Designing a minibinder for a Deinococcus S24 family peptidase

The target is an S24 family peptidase from Deinococcus, possibly a single domain of it: MADLEKATGVDLGVVKAWTLAGSSPQTLAPVPNIHRVPVIGLASAGAPVADEQDERIIGWEYPAADEYRPHMLCLQVDGESMDNGEADGLRDGDRLYVDTRDLTLQEGKVYVVHVHGNGIVVKRARQLGNDWWLFSDNANFSPTRPDEATIIGRVYFHQPRGKRL

The starting binder: DELADLRRRFNALMHYAAGQGARREIDPEFLPKVVDMKRELDAAPPEFDRMRRMIDELIATIARRARDNPELRAEFERLLAQ

Predicted starting complex, target first:
């Protein structure tokens, strides 16, 4: 390393940065963190994915560094319960990033919950007075009391499906 | 279908109540009525006359609070438009 700097007059730190940008060199430079997260259907969110051979896996997500969380799930939306008819609705086939360590209800935040006896759904938390309720953004679906459900985690990122043209 | 319509109206009232800072303006009688109405909607067989009266009571409870607040009244009137 010192000999190359002397021979070229170039800072080897700069050379290493260029090498990392274009190749898989045998240098000691850091490898970018790329997190590969399995995607499962919403109904399957009750159990963690054990390995890459899990039959529930329907695809993979590659969260950006600021979208990744260590205890996240990636779930695919099924159905219309959170489709509010607007562009920001959670639509069938969309993907959700869920933080399974974030279990405290917060006003207006979105959660994946297991409604006892009814399965796993997505709900928005709202307060009425001092009481929490779990709402579907689609008004055709009824709200749920928190004592009828178990919180799986908070939805903190929404990846809409791309539109085919 | 009358049950689907009553459920839709209940859900719309719940969304209004939750989404509008109005939860601080909500008559204390509204909250127990909501719980009772949810129980009726989940019960079998449906008691439609009773559910219609319960919806009317929920609307009246909200309307009393909205009467003295022009912004709440405008939002409430949009809710009732369908």
């Amino acid at each position: 390393m010192a000999d190359l700097e002397k021979a070229t007059g170039v800072d080897l730190g700069v050379v290493k940065a260029w090498t990392l940008a274009g190749s898989s060199p045998q240098t000691l430079a850091p490898v970018p963190n790329i997190h590969r997260v399995p995607v499962i259907g919403l109904a399957s969110a009750g159990a963690p994915v054990a390995d890459e051979q899990d039959e529930r896996i329907i695809g993979w997500e590659y969260p950006a560094a600021d979208e990744y969380r260590p205890h996240m799930l990636c779930l695919q939306v099924d159905g219309e319960s959170m489709d509010n008819g607007e562009a920001d609705g959670l639509r069938d086939g969309d993907r959700l990033y869920v933080d399974t360590r974030d279990l405290t209800l917060q006003e207006g935040k979105v959660y994946v919950v297991h409604v006892h006896g009814n399965g796993i759904v997505v709900k928005r938390a709202r307060q009425l007075g001092n009481d929490w309720w779990l709402f579907s953004d689609n008004a055709n679906f009824s709200p749920t009391r928190p004592d009828e459900a178990t919180i799986i985690g908070r939805v903190y990122f929404h990846q809409p499906r791309g539109k085919r043209l | 279908d009358e049950l689907a319509d009553l459920r839709r109206r209940f859900n719309a009232l719940m969304h209004y109540a939750a989404g509008q800072g109005a939860r601080r303006e909500i008559d204390p009688e509204f909250l127990p009525k909501v719980v009772d109405m949810k129980r009726e909607l989940d019960a079998a067989p449906p008691e439609f006359d009773r559910m219609r009266r319960m919806i009317d009571e929920l609307i009246a409870t909200i309307a009393r609070r909205a009467r003295d607040n022009p912004e709440l009244r405008a939002e409430f009137e949009r809710l009732l438009a369908q």

Every structure and outcome here is a computed prediction, and nothing was measured.

Design 1. The first swaps are F10M and V34W. Binder F10, in helix 1, rests on target P143, and binder V34, in helix 3, lies against target W133. Incorporating them is predicted to reduce affinity sharply, and no reliable complex emerges. Losing a flat ring against proline could be costly, as could crowding W133 with another indole, but the two effects cannot be separated.

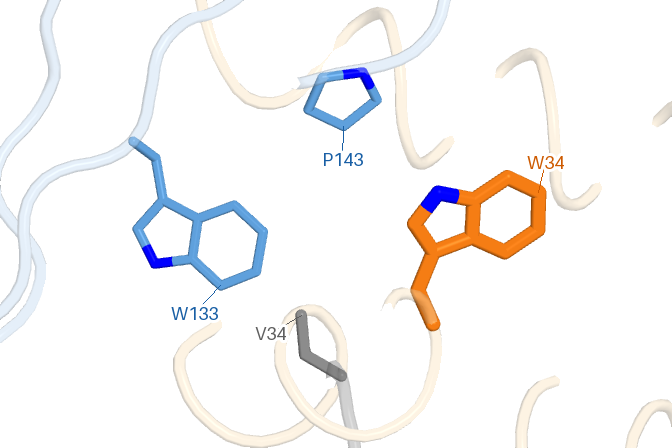
V34W beside target W133 and P143, with the old side chain gray, the new one orange and target residues blue, as in all close-ups. In every panel, a dashed line is a polar contact in that particular model; the text goes by what most predictions agree on, which may be fewer bonds.

Design 2. Next come M14A and R23D. Binder M14 reaches from helix 1 to target L128, W133, F135 and P143, while R23 in helix 2 forms a salt bridge with target E107. With these in place, the modelled target is engaged worse than by the start, and the binder's placement is uncertain. Aspartate could repel E107 and alanine offers less hydrophobic surface, but neither can be blamed alone.

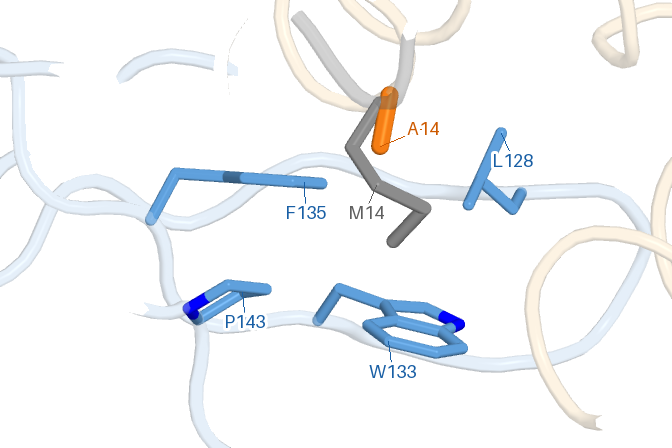
M14A with target L128, W133, F135 and P143.

Design 3. This pairs N11V with R23Y. Binder N11, in helix 1, hydrogen-bonds to the target backbone at A139 and F141 and touches S142; R23 pairs with target E107. When both swaps are applied, contact should weaken greatly. The model finds no convincing fit, perhaps because valine cannot hydrogen-bond through its side chain and tyrosine lacks arginine's charge.

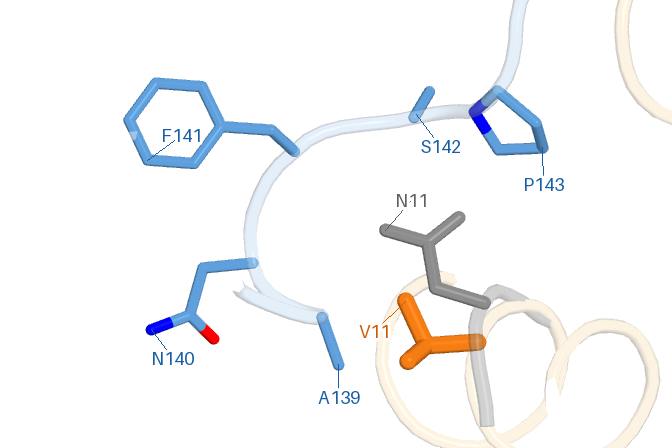
N11V overlaid on the earlier pose, with the target loop from A139 to P143.

Design 4. N11F and H15M both alter helix 1. Binder N11 holds the target's A139–S142 loop, and H15 touches target F135, D137 and A139 while hydrogen-bonding to the S136 backbone. The pair is expected to cut affinity steeply, and no dependable pose results. A backbone-rich loop probably needs polar partners, and both replacements are hydrophobic.

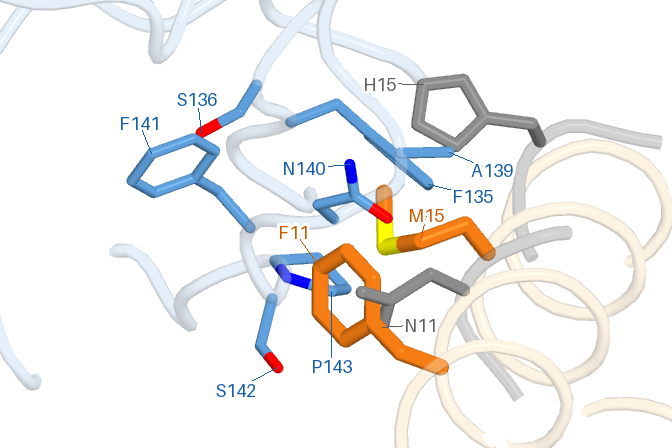
N11F and H15M overlaid on the earlier pose, with target F135, S136 and A139 to P143.

Design 5. The swaps are R65H in helix 4 and Q82N at the C-terminus, where neither old residue steadily touches the target. With them in place, the target is predicted to be engaged better than by the start, making this the best design so far. The new residues make no steady contact either, so the contacts do not explain the gain.

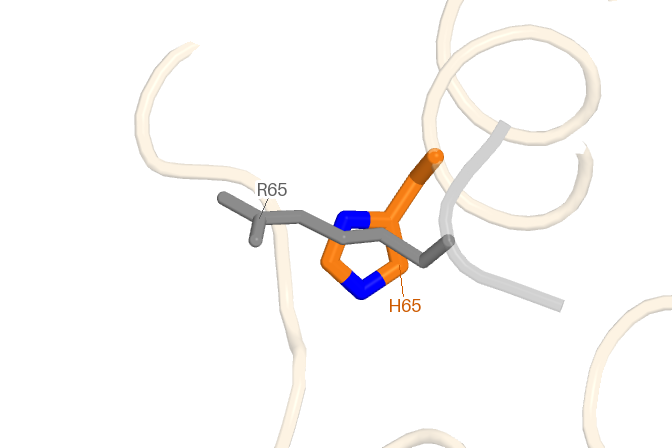
R65H, with no target residue close enough to draw.

Design 6. Keeping those swaps, this adds H15Y and E75A. Binder H15 meets target F135, A139 and the S136 backbone; E75 in helix 5 has no lasting target contact. Binding should weaken greatly relative to design 5, and the model cannot place the binder with confidence. The cause could be tyrosine in these particular surroundings or an indirect effect of E75A.

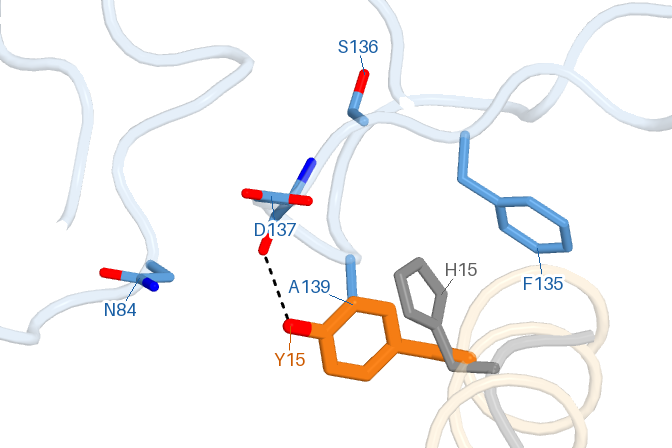
H15Y with target N84, F135, S136, D137 and A139.

Design 7. I55T in helix 4 and R73A in helix 5 replace residues with no steady target contact. Incorporating them is predicted to reduce affinity. Neither new residue engages the target, yet binder M14 loses target L128, V34 loses W133, and K38 loses its salt bridge to E148. The swaps may disturb how the binder's helices are held together.

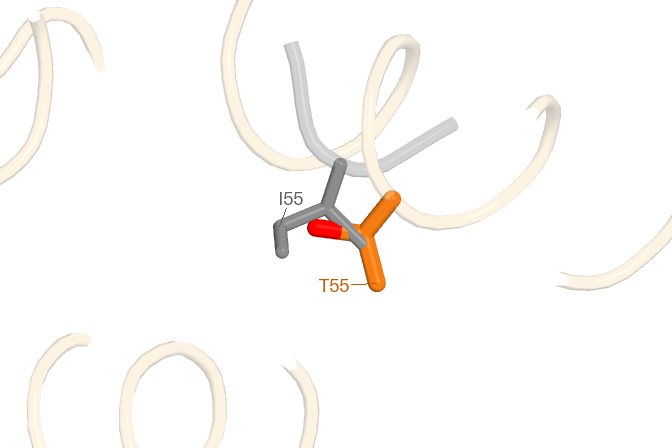
I55T, with no target residue within drawing range.

Design 8. Here M14A is paired with V34L. Binder M14 spans target L128, W133, F135 and P143, and V34 touches W133. The modelled target is engaged better than by design 5, and this becomes the best design so far. A14 touches only F135, and L34 keeps W133. Binder F10 now reaches W133 and K38 reaches target R145, though N11 gives up its hydrogen bond to A139. Less bulk at 14 and more at 34 may let the helices settle differently around W133. M14A is evidently tolerable here, which casts some suspicion on R23D in design 2.

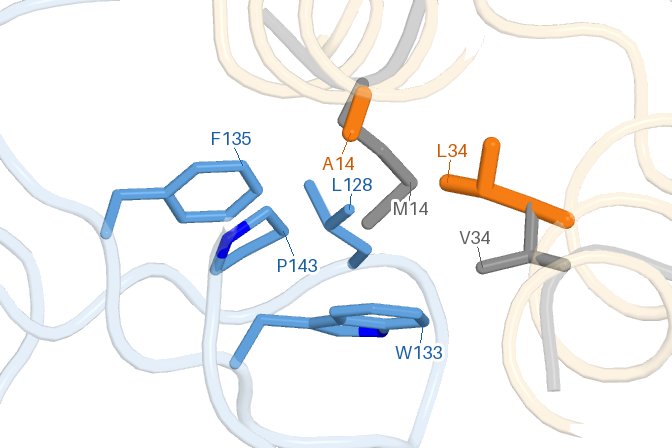
M14A and V34L with target L128, W133, F135 and P143.

Design 9. Building on design 8, the swaps are H15Y and L41V. Binder H15 lies against target F135 and A139, while L41 in helix 3 has no steady partner on the target. When they are applied, contact should weaken drastically. No trustworthy complex forms. Valine is smaller than leucine and less suited to a helix, so L41V might unsettle helix 3, though it is not tested alone.

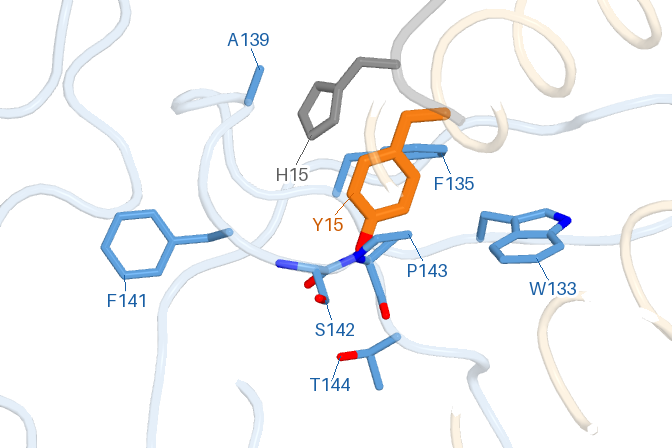
H15Y overlaid on the earlier pose, with target W133, F135, A139 and F141 to T144.

Design 10. This combines A14M and H15T. Binder A14 touches target F135, and H15 touches F135 and A139. The swaps are expected to lower affinity. M14 reaches W133, F135 and P143, T15 keeps only F135, and the binder shifts. Its R8 picks up target A139 and N140, and N11 trades its hydrogen bond to S142 for one to the A139 backbone. F10 loses both W133 and P143, which may outweigh the added contacts.

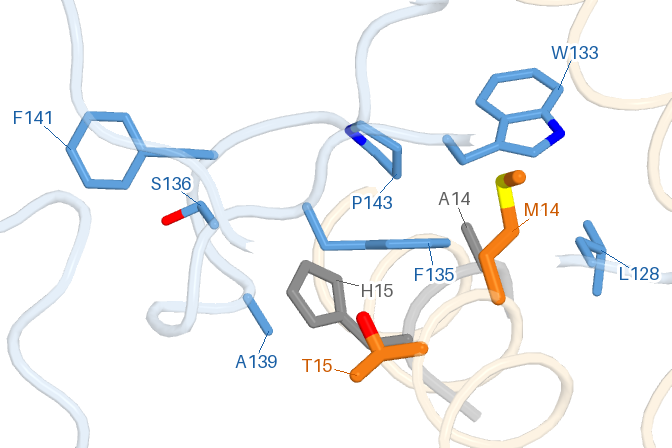
A14M and H15T with target L128, W133, F135, S136, A139, F141 and P143.

Design 11. A14M now comes with D42S. Binder A14 sits on target F135, and D42 in helix 3 lies near the like-charged target E148. The target is predicted to be engaged far worse than by the best design so far. S42 makes no steady contact. M14 again reaches W133, F135 and P143, and N11 regains A139, but F10 and L34 both lose W133. Methionine may compete with F10 for that ring, and removing the apparent repulsion at 42 does not compensate.

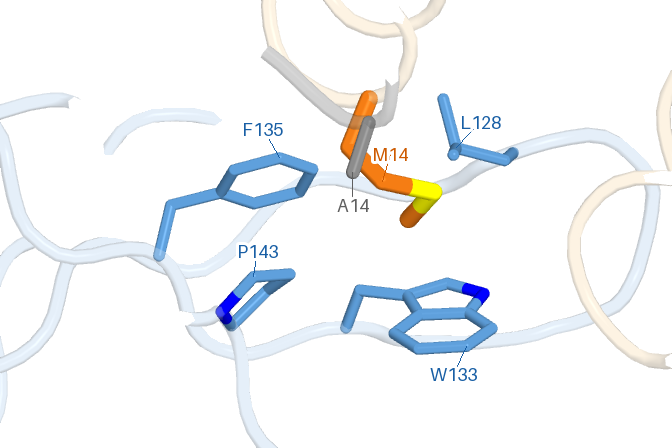
A14M with target L128, W133, F135 and P143.

Design 12. The swaps are A18L and L31W. Binder A18 in helix 1 touches target R126 and F135, and L31 in helix 3 meets target L128. With both applied, contact should weaken. L18 touches L128, W133 and F135 and hydrogen-bonds to R126 through its backbone, W31 stays on L128, and binder V35 gains target D131. However, A14 loses F135 and K38 loses R145, so the extra bulk may prop the helices away.

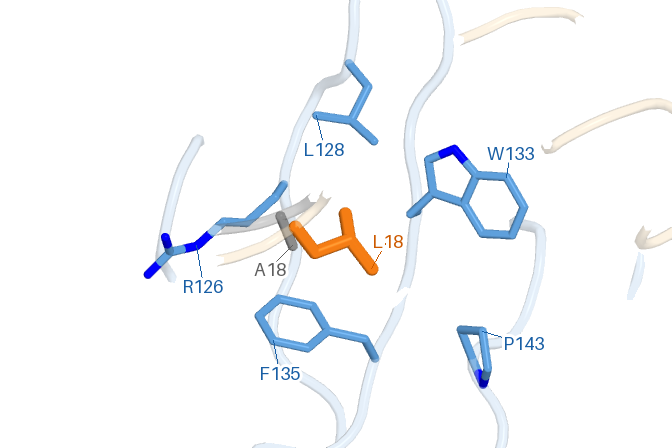
A18L with target R126, L128, W133, F135 and P143.

Design 13. A14E and V35P replace binder residues that lie against target F135 and W133, respectively. Incorporating them is predicted to reduce affinity severely, and the pose is unresolved. Either is a plausible cause: glutamate brings a charge to an aromatic patch, and proline interrupts the backbone hydrogen bonding of helix 3.

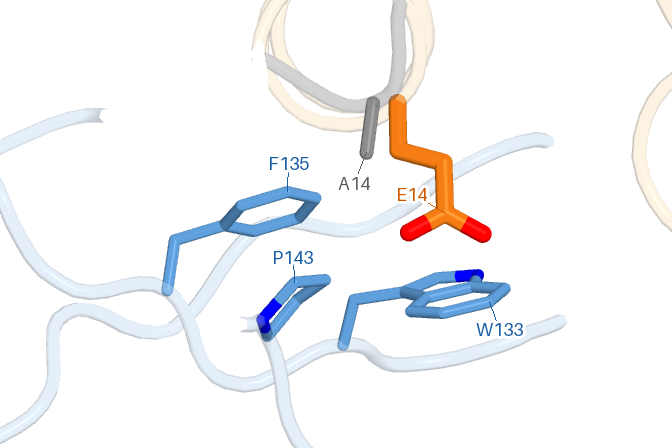
A14E with target W133, F135 and P143.

Design 14. This pairs A17D with D42N. Binder A17 in helix 1 only grazes target L128, and D42 sits near target E148. In the model, the target is engaged far worse than by design 8, with no credible pose. Aspartate beside a leucine may be unfavorable. Still, both designs that neutralize D42 fare badly, so that residue may have a role its contacts do not show.

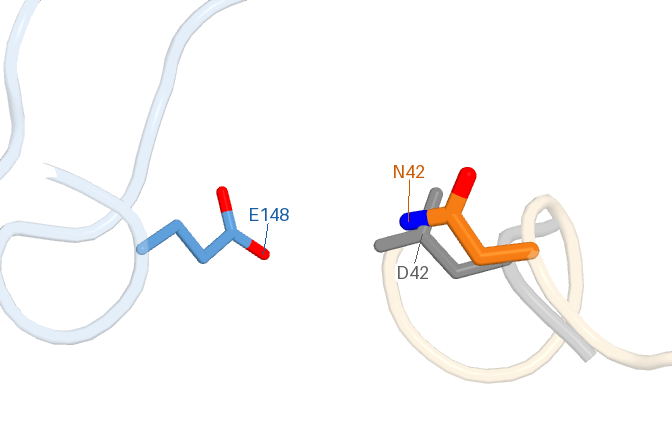
D42N overlaid on the earlier pose, with target E148.

Design 15. L31Y and L41V both alter helix 3, where L31 touches target L128 and L41 has no steady target contact. When they are applied, binding should weaken greatly, and the binder finds no settled position. This is the second large loss involving L41V and the second loss with an aromatic at 31, so both remain suspect.

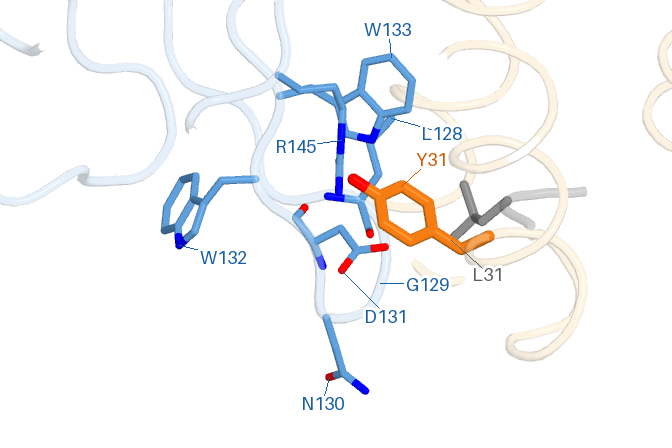
L31Y overlaid on the earlier pose, with target L128 to W133 and R145.

Design 16. The swaps are R7V and V35R. Binder R7 in helix 1 brushes target S142, and V35 lies against W133. They are expected to reduce affinity. V7 still only skims S142. R35 forms a salt bridge with target D131 but leaves W133 and presses against the like-charged R145, which may cost more than the bridge supplies.

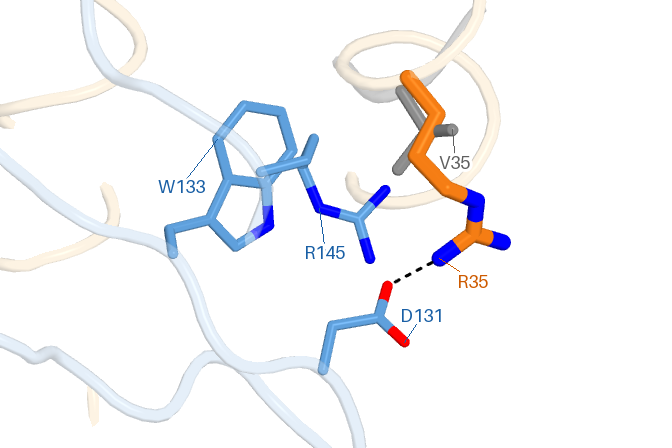
V35R with target D131, W133 and R145.

Design 17. H15Y is paired with I62V. Binder H15 touches target F135 and A139, and I62 in helix 4 has no steady target contact. The target is predicted to be engaged better than by design 8, giving a new best design so far. Y15 keeps both partners and adds hydrogen bonds to the backbone of S136 and F141, while binder V35 gains target D131 and R145. V62 makes no steady contact. Tyrosine's ring and hydroxyl plausibly suit this junction of aromatic surface and loop, although I62V may contribute. The losses in designs 6 and 9 therefore seem to depend on the accompanying sequence.

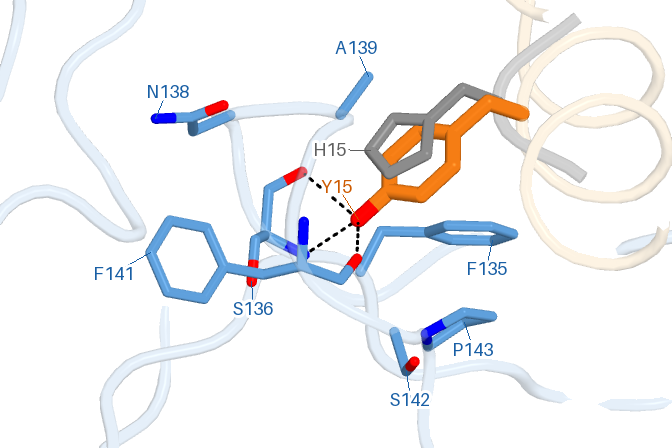
H15Y with target F135, S136, N138, A139 and F141 to P143.

Design 18. Starting from design 17, D5E in helix 1 and G21P in helix 2 change residues with no steady target contact. When they are applied, predicted binding stays about the same. Neither new residue engages the target, and binder F10 loses target P143 without a clear penalty. The swaps are not kept.

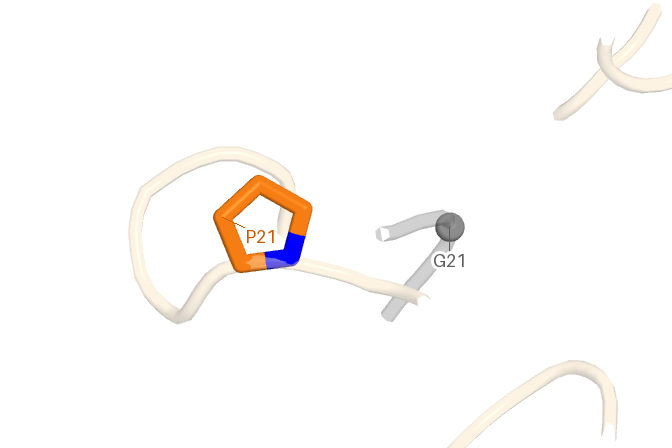
G21P with the old binder overlaid on the new pose and no target residue close enough to draw.

The best overall is design 17, which carries M14A, H15Y, V34L, I62V, R65H and Q82N. It has a confidently modelled interface and is predicted to bind far better than the start.

Its sequence: DELADLRRRFNALAYYAAGQGARREIDPEFLPKLVDMKRELDAAPPEFDRMRRMIDELIATVARHARDNPELRAEFERLLAN

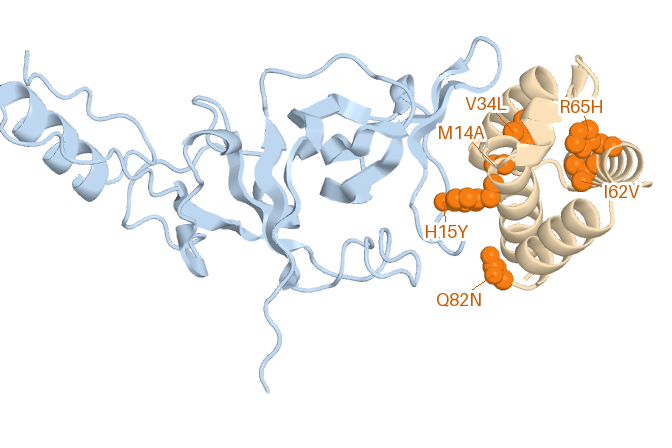
The final complex, with the target pale blue, the binder pale orange and side chains that differ from the start as orange spheres.

The predictions favor a binder whose helices 1 and 3 cover the target's hydrophobic strand residues L128, W133 and F135. Binder F10, L34 and V35 surround W133, with F10 also on P143. L31 meets L128, and small alanines at 14 and 18 lie on F135. Around that patch, the favored side chains can make polar contacts: N11 hydrogen-bonds to target S142, Y15 to the S136 and F141 backbone, and K38 pairs with E148 while lying along W133 and R145. In the final model, the terminal N82 also touches target N140.

Because the swaps come in pairs, the cautions are tentative. The predictions disfavor hydrophobic replacements at 11, charge at 14, 17 or 35, proline at 35, and more bulk at 14, 18, 31 or 34 than the final design carries. They also favor leaving R23, L41, D42, I55 and R73 alone, since a residue may matter even without a favorable target contact.